Binder mutations at a mixed nonpolar and charged face of a sulfur carrier protein

The target is the sulfur carrier subunit of molybdopterin synthase from a Poribacteria bacterium, a small protein that carries sulfur for building the molybdenum cofactor. The site poses a mixed chemical problem. A nonpolar helix lies beside a strand that is partly nonpolar and partly charged, positive side chains sit nearby, and a loop offers backbone groups for hydrogen bonding. A binder has to cover the nonpolar surface, answer the charges and satisfy the loop at the same time. The target chain, which may be one domain of the protein, is given first.

Target sequence: MGFYFCLISLICFNSRKVCRAMATIAIPSLMQKLTNGANQVVVEGKTLREVVNNLEAAYPGFKDRLCEGDRIRPGISVYIDGVMTREGMHQPISETANIHFVPAVSGG

The binder is a minibinder of 80 residues with three helices.

Starting design: SIEREILDLFIELFRLLAYMEKNGASEELLDEIVSLIRRAMVMVINYMMGAMSPKMVRRHIREIRREARKVAKKVKRELQ

Modelled complex:
């Protein structure tokens, strides 16, 4: 009860001019164990690399699933606001981007 | 309770920020503490969305506290 009131007050006090770029990540069902069962998380990042790094920091294990070396795995497509990106970790992320990691269907 | 631990973290971070402002800490150091406060806010958002268990939250709190102690040490050196 009082926790949410204090939280709202803190958010209001820390409301700088703009929320930093905060991407909403749709988590593939096979990876949802890493996010406590949640199908969405929020992370900071101005580029896909920053988003992936911050996702790994918050939820250890994501890089092993999403990346091969310094790149997104070839079997994973990345969609940002509905548009498939080309394999670039340098891809800029908008302030309120919605990101989907879509694994290729194997055997399917 | 995890909510009390989260509140305690924010109190600690804002106390450090107030100390830094009072003592004229550099913009670089002020940006570091503001960044830590923002990380704590993102943590709370994910907790409210169900994406973090209490165990995950406690790990994040420990990490943020560790970084805040580093900022506090930098401030002490800067003020000498």
């Amino acid at each position: 009860m009082g926790f949410y009131f204090c939280l709202i007050s803190l958010i209001c006090f820390n409301s700088r001019k703009v929320c930093r770029a905060m991407a909403t990540i749709a988590i593939p069902s096979l990876m949802q164990k890493l996010t406590n069962g949640a199908n969405q998380v929020v992370v900071e990042g101005k580029t896909l690399r920053e988003v992936v790094n911050n996702l790994e920091a918050a939820y250890p294990g994501f890089k092993d699933r999403l990346c091969e070396g310094d790149r997104i795995r070839p079997g994973i497509s990345v969609y940002i606001d509905g548009v498939m990106t080309r394999e670039g970790m340098h891809q800029p992320i908008s302030e309120t981007a919605n990101i989907h990691f879509v694994p290729a269907v194997s055997g399917g | 309770s995890i909510e009390r631990e989260i509140l305690d973290l924010f109190i600690e971070l804002f106390r450090l920020l107030a100390y830094m402002e009072k003592n004229g800490a550099s913009e670089e150091l002020l940006d570091e503490i503001v960044s830590l406060i923002r990380r704590a806010m993102v943590m709370v958002i994910n907790y409210m969305m169900g994406a973090m268990s209490p165990k995950m939250v406690r790990r994040h709190i420990r990490e943020i506290r560790r970084e805040a102690r580093k900022v506090a040490k930098k401030v002490k050196r800067e003020l000498q």

Structures and binding effects alike are computational predictions; none of them has been measured. In the starting model, binder helix 1 places Glu3, Ile6, Phe10 and Phe14 along the target's first helix, touching Phe3, Leu10 and Asn14. Binder helix 2 crosses to the strand, where Arg38 forms a salt bridge with target Glu44 and Met49 covers target Gln40, Val41 and Val42. The loop after helix 2 and the start of helix 3 meet the target around Asn36 and from Ala57 to Pro60.

The first design carries K73R, in binder helix 3. The mutation seems not to matter for predicted binding, and the starting design remains the running best. Lys73 has no steady contact with the target, and neither does Arg73. Elsewhere, binder Ala51 gains a contact with target Tyr59. The likely reason for the small effect is that one positive side chain replaces another away from the interface.

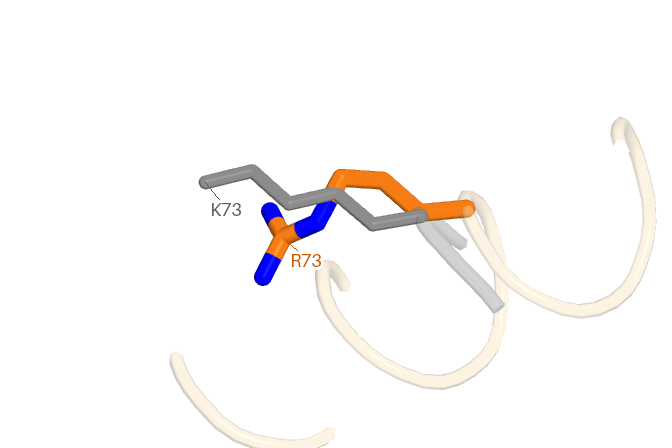
Close-up of K73R, with the old side chain in gray and the new one in orange; target residues would be blue, but none is close enough to be drawn. Here and below, any dashes link polar atoms that lie close in one sampled model; the text follows the consensus of the predictions, so the two can differ.

The next design combines V34Q and V42F, both in binder helix 2. It is predicted to show stronger binding than the running best, so both mutations are carried forward. Val34 has no steady contact, while Gln34 comes only marginally near target Lys17. Val42 touches target Met22 and Glu44; Phe42 keeps both and adds Val42 and Val43 of the target. Binder Glu3 gains a hydrogen bond to target Tyr4, and binder Phe10 and Val44 gain contacts with target Ile11 and Tyr4. In exchange, the contacts of binder Asn46 with target Val42 and of Ala51 with target Val41 disappear, as does the Arg59 hydrogen bond to the backbone of target Ala57. The larger side chain at 42 covers more of the target, but the two mutations arrive together and the gain cannot be assigned to either.

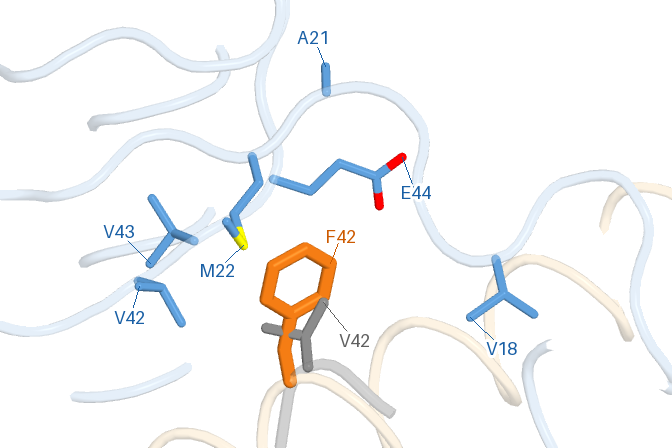
Close-up of V42F, with target residues Val18, Ala21, Met22, Val42, Val43 and Glu44.

K73R is now placed on the new running best. The binder with this mutation is predicted to match the running best, which stays as it is. Residue 73 of the binder again has no steady target contact, as lysine or as arginine. The inference is unchanged: the positive charge is preserved at a position that does not take part in the interface.

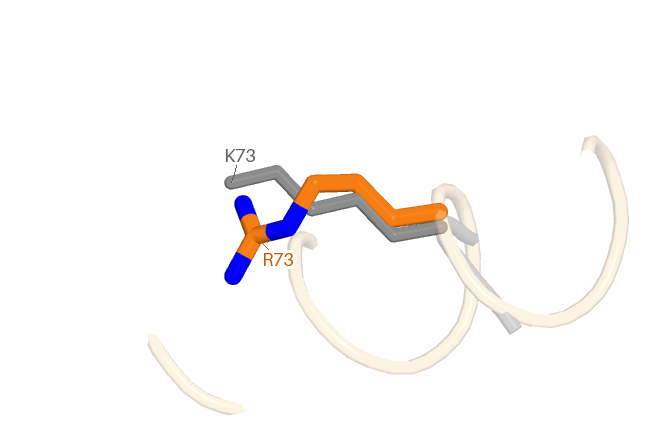
Close-up of K73R on the new background, where no target residue is close enough to be drawn.

The following design pairs L7D in binder helix 1 with F42Y in helix 2. The effect on predicted binding, judged against the running best, is a large reduction, and neither mutation is kept. Leu7 packs against target Phe3. Asp7 still touches Phe3, and its side chain forms a hydrogen bond to that residue's backbone. Tyr42 keeps target Met22 and Glu44 but loses Val42 and Val43. The Glu3 hydrogen bond to target Tyr4 is also lost, together with the contacts of binder Phe10 with target Ile11 and of Phe14 with target Asn14. A negative charge placed against a nonpolar surface probably costs more than one hydrogen bond returns, though the share of each mutation is unknown.

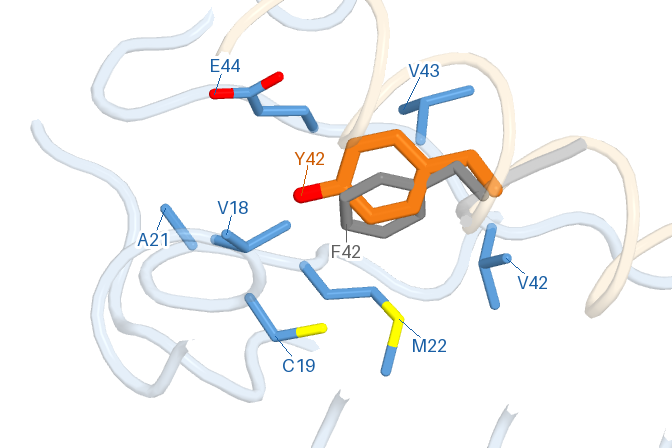
Close-up of F42Y, with target residues Val18, Cys19, Ala21, Met22, Val42, Val43 and Glu44.

F14I changes the far end of the contact made by binder helix 1. Taken alone, this variant may well bind the target as tightly as the running best, by prediction, and Phe14 is retained. Phe14 touches target Ile11 and Asn14; Ile14 touches Leu10 and Asn14. Both side chains are nonpolar, which may be all that this position requires, since the loss of the aromatic ring makes no clear difference.

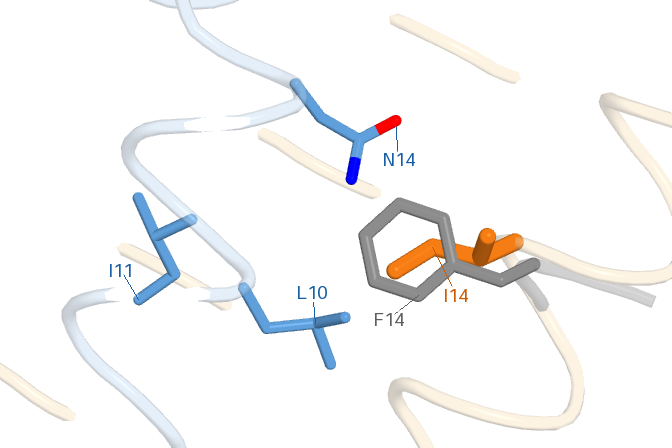
Close-up of F14I, with target residues Leu10, Ile11 and Asn14.

The next design joins D31E, in binder helix 2, to M52R, in the loop that follows it. Together they seem to hurt predicted binding badly, and the running best is unchanged. Asp31 forms a salt bridge with target Lys17, and Met52 packs against target Tyr59. Neither replacement, Glu31 or Arg52, can be placed reliably in the model, so their new contacts remain uncertain. D31E preserves the negative charge, whereas M52R puts a positive charge where a nonpolar side chain met an aromatic one. That exchange may contribute, but the pair does not reveal which mutation does the damage.

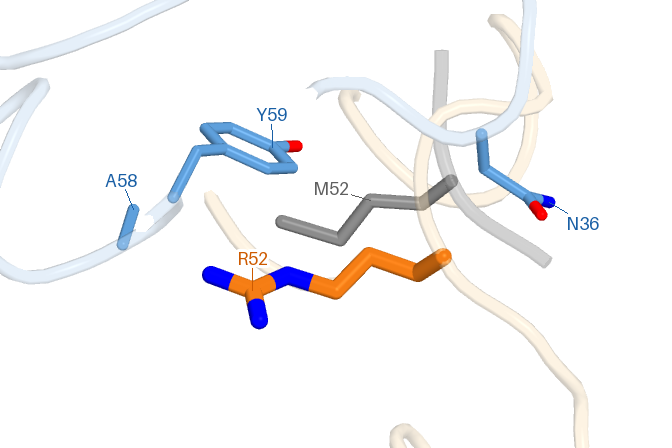
Close-up of M52R, with target residues Asn36, Ala58 and Tyr59.

R59N lies near the start of binder helix 3. This variant is expected to show binding on par with the running best, and Arg59 stays. In the running best, Arg59 packs against target Pro60; Asn59 makes no steady contact. The shorter, uncharged side chain gives up that contact without a visible penalty, which suggests that the contact with Pro60 contributes little to the prediction.

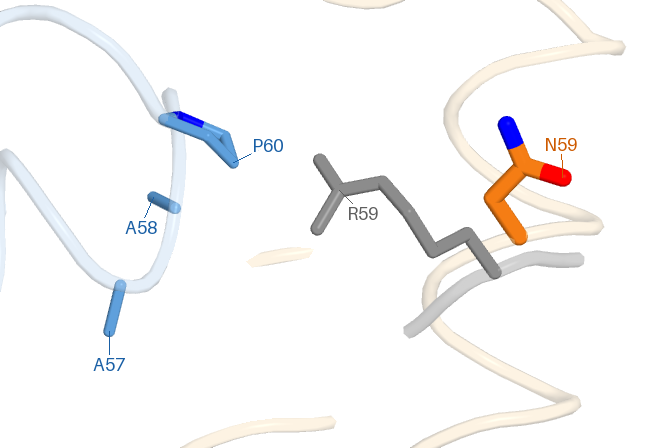
Close-up of R59N, with target residues Ala57, Ala58 and Pro60.

H60N changes the neighboring position in helix 3. The binder with this mutation is predicted to outbind the running best, and Asn60 is carried forward. Both His60 and Asn60 pack against target Ala58 and use their side chains to hydrogen-bond to its backbone. Around them, binder Asn46 gains a contact with target Val41, Met52 gains one with target Ala58, and the Arg59 side chain forms a hydrogen bond to the backbone of target Ala57. Binder Met49 loses target Val41. Asparagine is smaller than histidine and still polar, so it may suit the space beside Ala58, but the unchanged contacts at residue 60 do not themselves explain the gain.

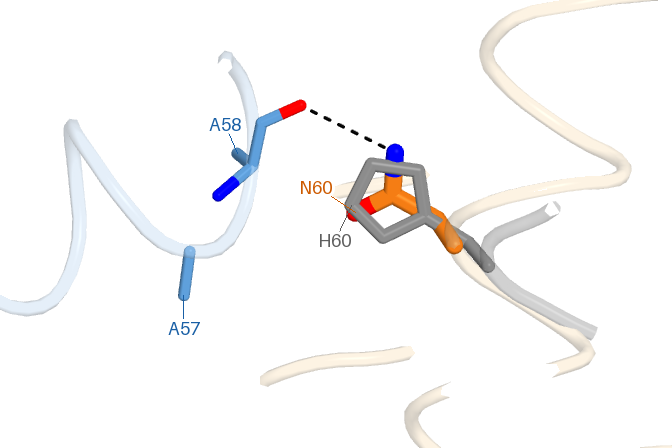
Close-up of H60N, with target residues Ala57 and Ala58.

A51Y places a large aromatic residue in the loop between binder helices 2 and 3. Its effect on predicted binding, against the running best, is a large reduction, and Ala51 is kept. Ala51 contributes a backbone hydrogen bond to target Tyr59. Tyr51 retains that bond, packs on target Ala38, Gln40 and Val41, and adds a hydrogen bond to Gln40. Meanwhile, binder Asn46 loses target Val41, Met49 loses target Gln40, and the backbone of Gly50 loses its hydrogen bond to target Asn36. A plausible inference is that the bulk of tyrosine disturbs its neighbors, so that its own new contacts do not repay the loss.

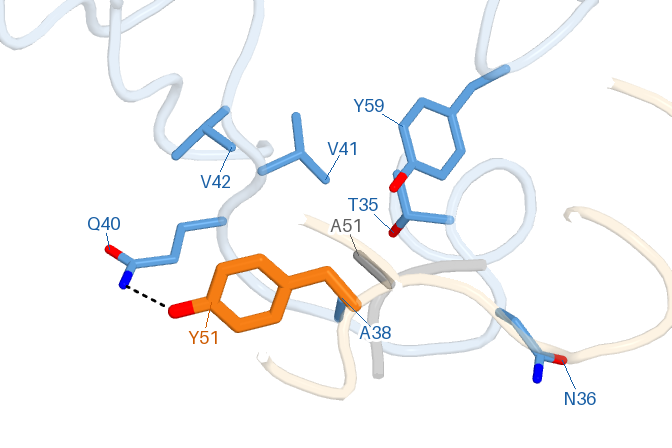
Close-up of A51Y, with target residues Thr35, Asn36, Ala38, Gln40, Val41, Val42 and Tyr59.

Q34M returns to a position in helix 2 that now holds glutamine. Taken alone, the variant may well bind as tightly as the running best, according to the model, and Gln34 remains. Gln34 has only a marginal contact with target Arg16, and Met34 an equally slight one with target Val18. Binder Phe14 loses its contact with target Asn14. With so little contact on either side of the change, a polar and a nonpolar side chain of similar size are probably interchangeable here.

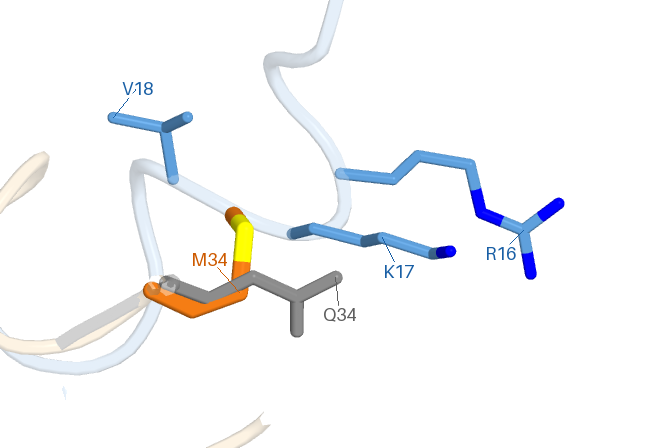
Close-up of Q34M, with target residues Arg16, Lys17 and Val18.

The next design changes two adjacent residues of helix 2, with M41R and F42V. The pair seems to hurt predicted binding severely, and both original residues stay. Met41 has no steady contact in the running best, while Arg41 packs against target Ile11. Val42 keeps only target Glu44 and gives up Met22, Val42 and Val43. Binder Glu3 gains target Tyr4, but binder Val44 loses both Tyr4 and Leu7, and Asn46 loses Val41. A positive charge against nonpolar Ile11 is a plausible source of trouble, as is the reduced cover at 42; the design does not separate them.

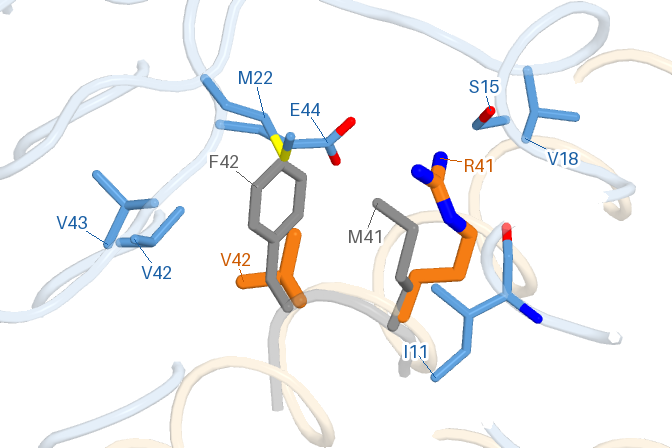
Close-up of M41R and F42V, with target residues Ile11, Ser15, Val18, Met22, Val42, Val43 and Glu44.

G50N adds a polar side chain in the loop after helix 2. This variant is modelled as showing binding on par with the running best, which continues with Gly50. The backbone of residue 50 makes the same hydrogen bond to target Asn36 whether the residue is glycine or asparagine. Because that bond belongs to the backbone, the added side chain may have little to alter.

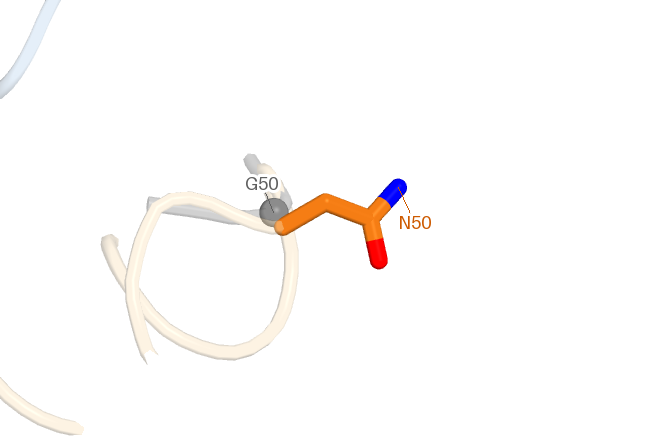
Close-up of G50N, where no target residue is close enough to be drawn.

The following design combines Q34D and F42I in helix 2. The binder with both mutations is predicted to underperform the running best by a wide margin, and neither is kept. Asp34 has a marginal contact with target Lys17. Ile42 keeps target Met22, Val42 and Glu44 but loses Val43. Elsewhere, binder Glu3 gains target Tyr4, Ile37 gains target Val18, and Asn46 exchanges target Val41 for Val42. The Gly50 backbone bond to target Asn36 and the contact of Met52 with target Ala58 are lost. These mixed changes do not account clearly for so large a drop, and the cause stays open.

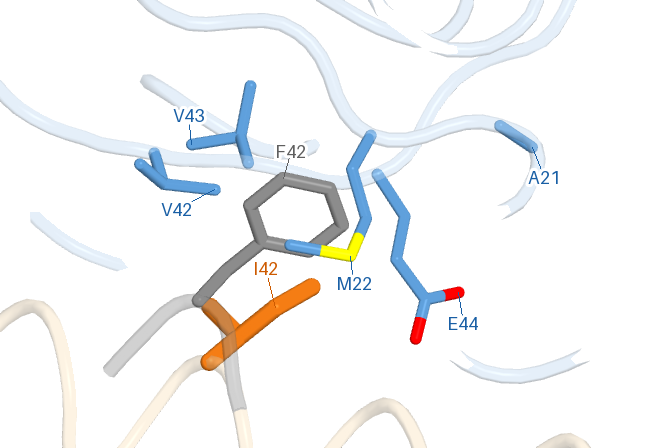
Close-up of F42I, with target residues Ala21, Met22, Val42, Val43 and Glu44.

N60Q lengthens the side chain at residue 60 while keeping its amide group. The effect on predicted binding, judged against the running best, is a reduction, and Asn60 stays. Gln60 still packs against target Ala58 but loses the side-chain hydrogen bond to that residue's backbone. Since the chemical group is the same, the added length is the likely cause.

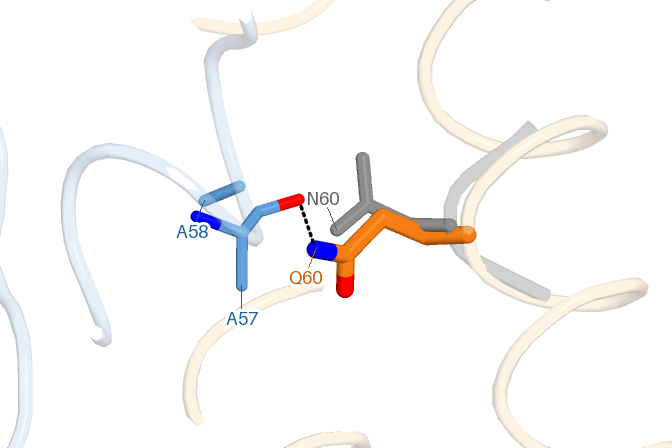
Close-up of N60Q, with target residues Ala57 and Ala58.

The next design joins E3W, near the start of helix 1, to N60R in helix 3. Together they may well bind the target much less tightly than the running best, by prediction, and both are dropped. Glu3 packs against target Phe3, whereas Trp3 has no steady contact. Arg60 comes only marginally near target Ala57 and Ala58 and lacks the hydrogen bond made by Asn60. Binder Met49 gains target Val41, but Arg38 loses packing on target Glu44, Val44 loses Leu7, and Asn46 loses Val41. A longer, charged side chain at 60 probably fits poorly, yet the size of the loss cannot be divided between the two positions.

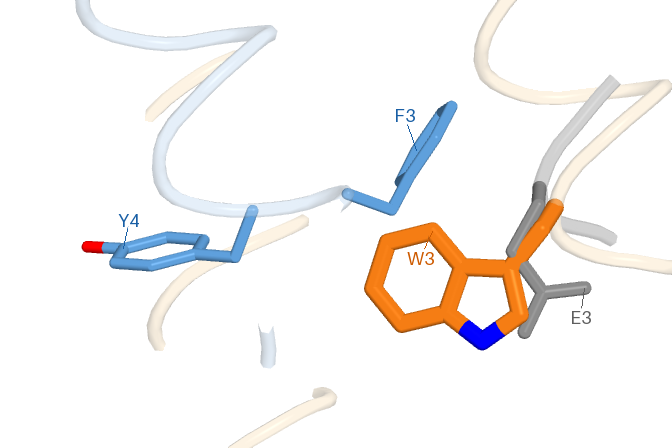
Close-up of E3W, with target residues Phe3 and Tyr4.

G50N now appears together with A51G, its neighbor in the loop. The combination seems to hurt predicted binding strongly, and the running best keeps Gly50 and Ala51. Asn50 packs on target Gln40 but loses the backbone bond to Asn36. Gly51 loses the backbone bond to target Tyr59 and has only a marginal contact with Asn36. Binder Glu3 and Met41 gain target Tyr4 and Cys19, while Met49 and Met52 lose target Gln40 and Ala58. G50N alone is neutral on this same background, so suspicion falls on A51G or on the combination. Glycine is the smaller and more flexible residue, which may make the loop harder to hold in place.

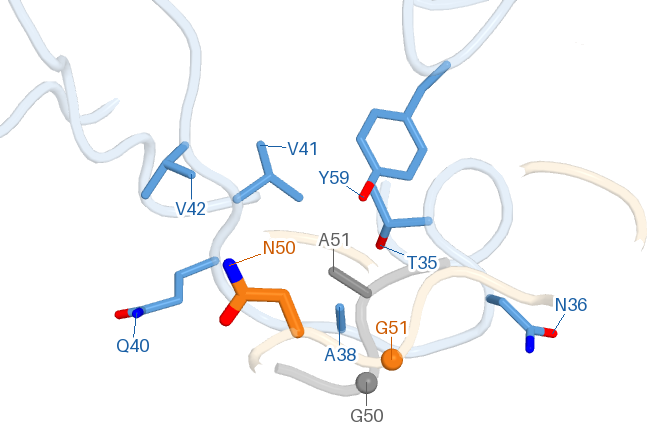
Close-up of G50N and A51G, with target residues Thr35, Asn36, Ala38, Gln40, Val41, Val42 and Tyr59.

F42A trims the aromatic side chain in helix 2 to a single methyl group. This variant is predicted to show stronger binding than the running best, and Ala42 is carried forward. Phe42 touches target Met22, Val42, Val43 and Glu44; Ala42 keeps only Met22 and Val42. Binder Ile37 gains target Val18 and Arg39 gains target Asn54, while Met52 loses target Ala58. Arg38 also comes close to target Lys46, a pairing of like charges. The smaller side chain may leave more room for its neighbors, but the contacts do not settle why the prediction improves.

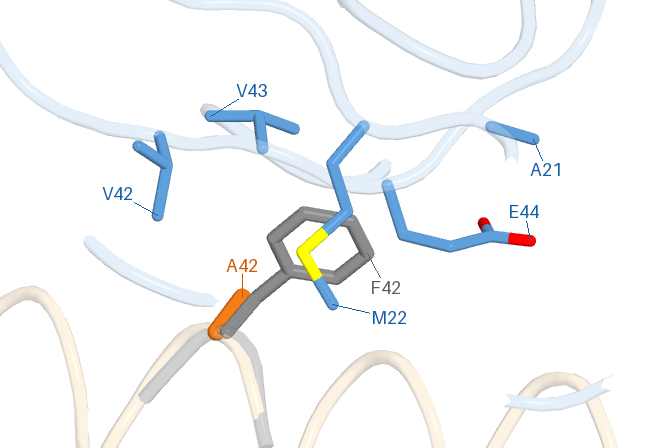
Close-up of F42A, with target residues Ala21, Met22, Val42, Val43 and Glu44.

The overall best design is therefore the starting binder with V34Q, V42A and H60N. It is predicted to bind far better than the start, and its modelled interface is confident.

Final design: SIEREILDLFIELFRLLAYMEKNGASEELLDEIQSLIRRAMAMVINYMMGAMSPKMVRRNIREIRREARKVAKKVKRELQ

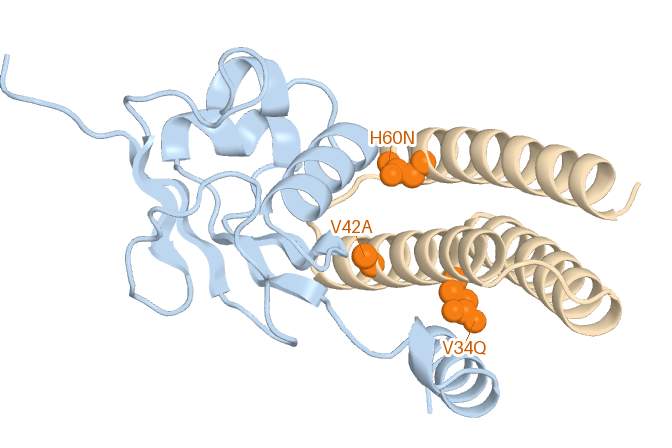
The whole final complex, with the target in pale blue, the binder in pale orange, and the side chains that differ from the start as orange spheres.

The predictions favor a binder that treats this target as three connected surfaces. Against the target's first helix, binder Glu3, Leu7, Phe10, Phe14 and Val44 supply most of the cover. Position 14 accepts phenylalanine or isoleucine. Aspartate at 7 and tryptophan at 3 appear only in pairs that fare much worse, so they are best treated with caution rather than ruled out.

Across the middle, binder Arg38 forms a salt bridge with target Glu44 and hydrogen-bonds through its side chain to the backbone of target Lys17, despite the positive charges of Arg20 and Lys46 nearby. It is never varied, so its importance is inferred from contacts alone. Position 42 favors alanine over phenylalanine; tyrosine, valine and isoleucine fare badly there only alongside other mutations. Position 34 accepts glutamine or methionine, while aspartate remains doubtful. Met41 packs on nonpolar target residues in the final model, and arginine there carries the same doubt as other paired changes.

At the loop and helix 3, small residues and precise polar contacts are favored. Alanine at 51 supplies a backbone hydrogen bond to target Tyr59, and tyrosine in its place is strongly disfavored. Residue 50 can be glycine or asparagine when Ala51 is kept. Asparagine at 60 is the preferred side chain for the backbone of target Ala58: histidine and glutamine are both predicted to be weaker, and arginine does poorly in a pair. Arg59 tolerates replacement by asparagine, and position 73 accepts either lysine or arginine. The general advice from these predictions is to keep nonpolar cover on the helix, avoid bulk in the loop, and judge a new contact by what its neighbors lose.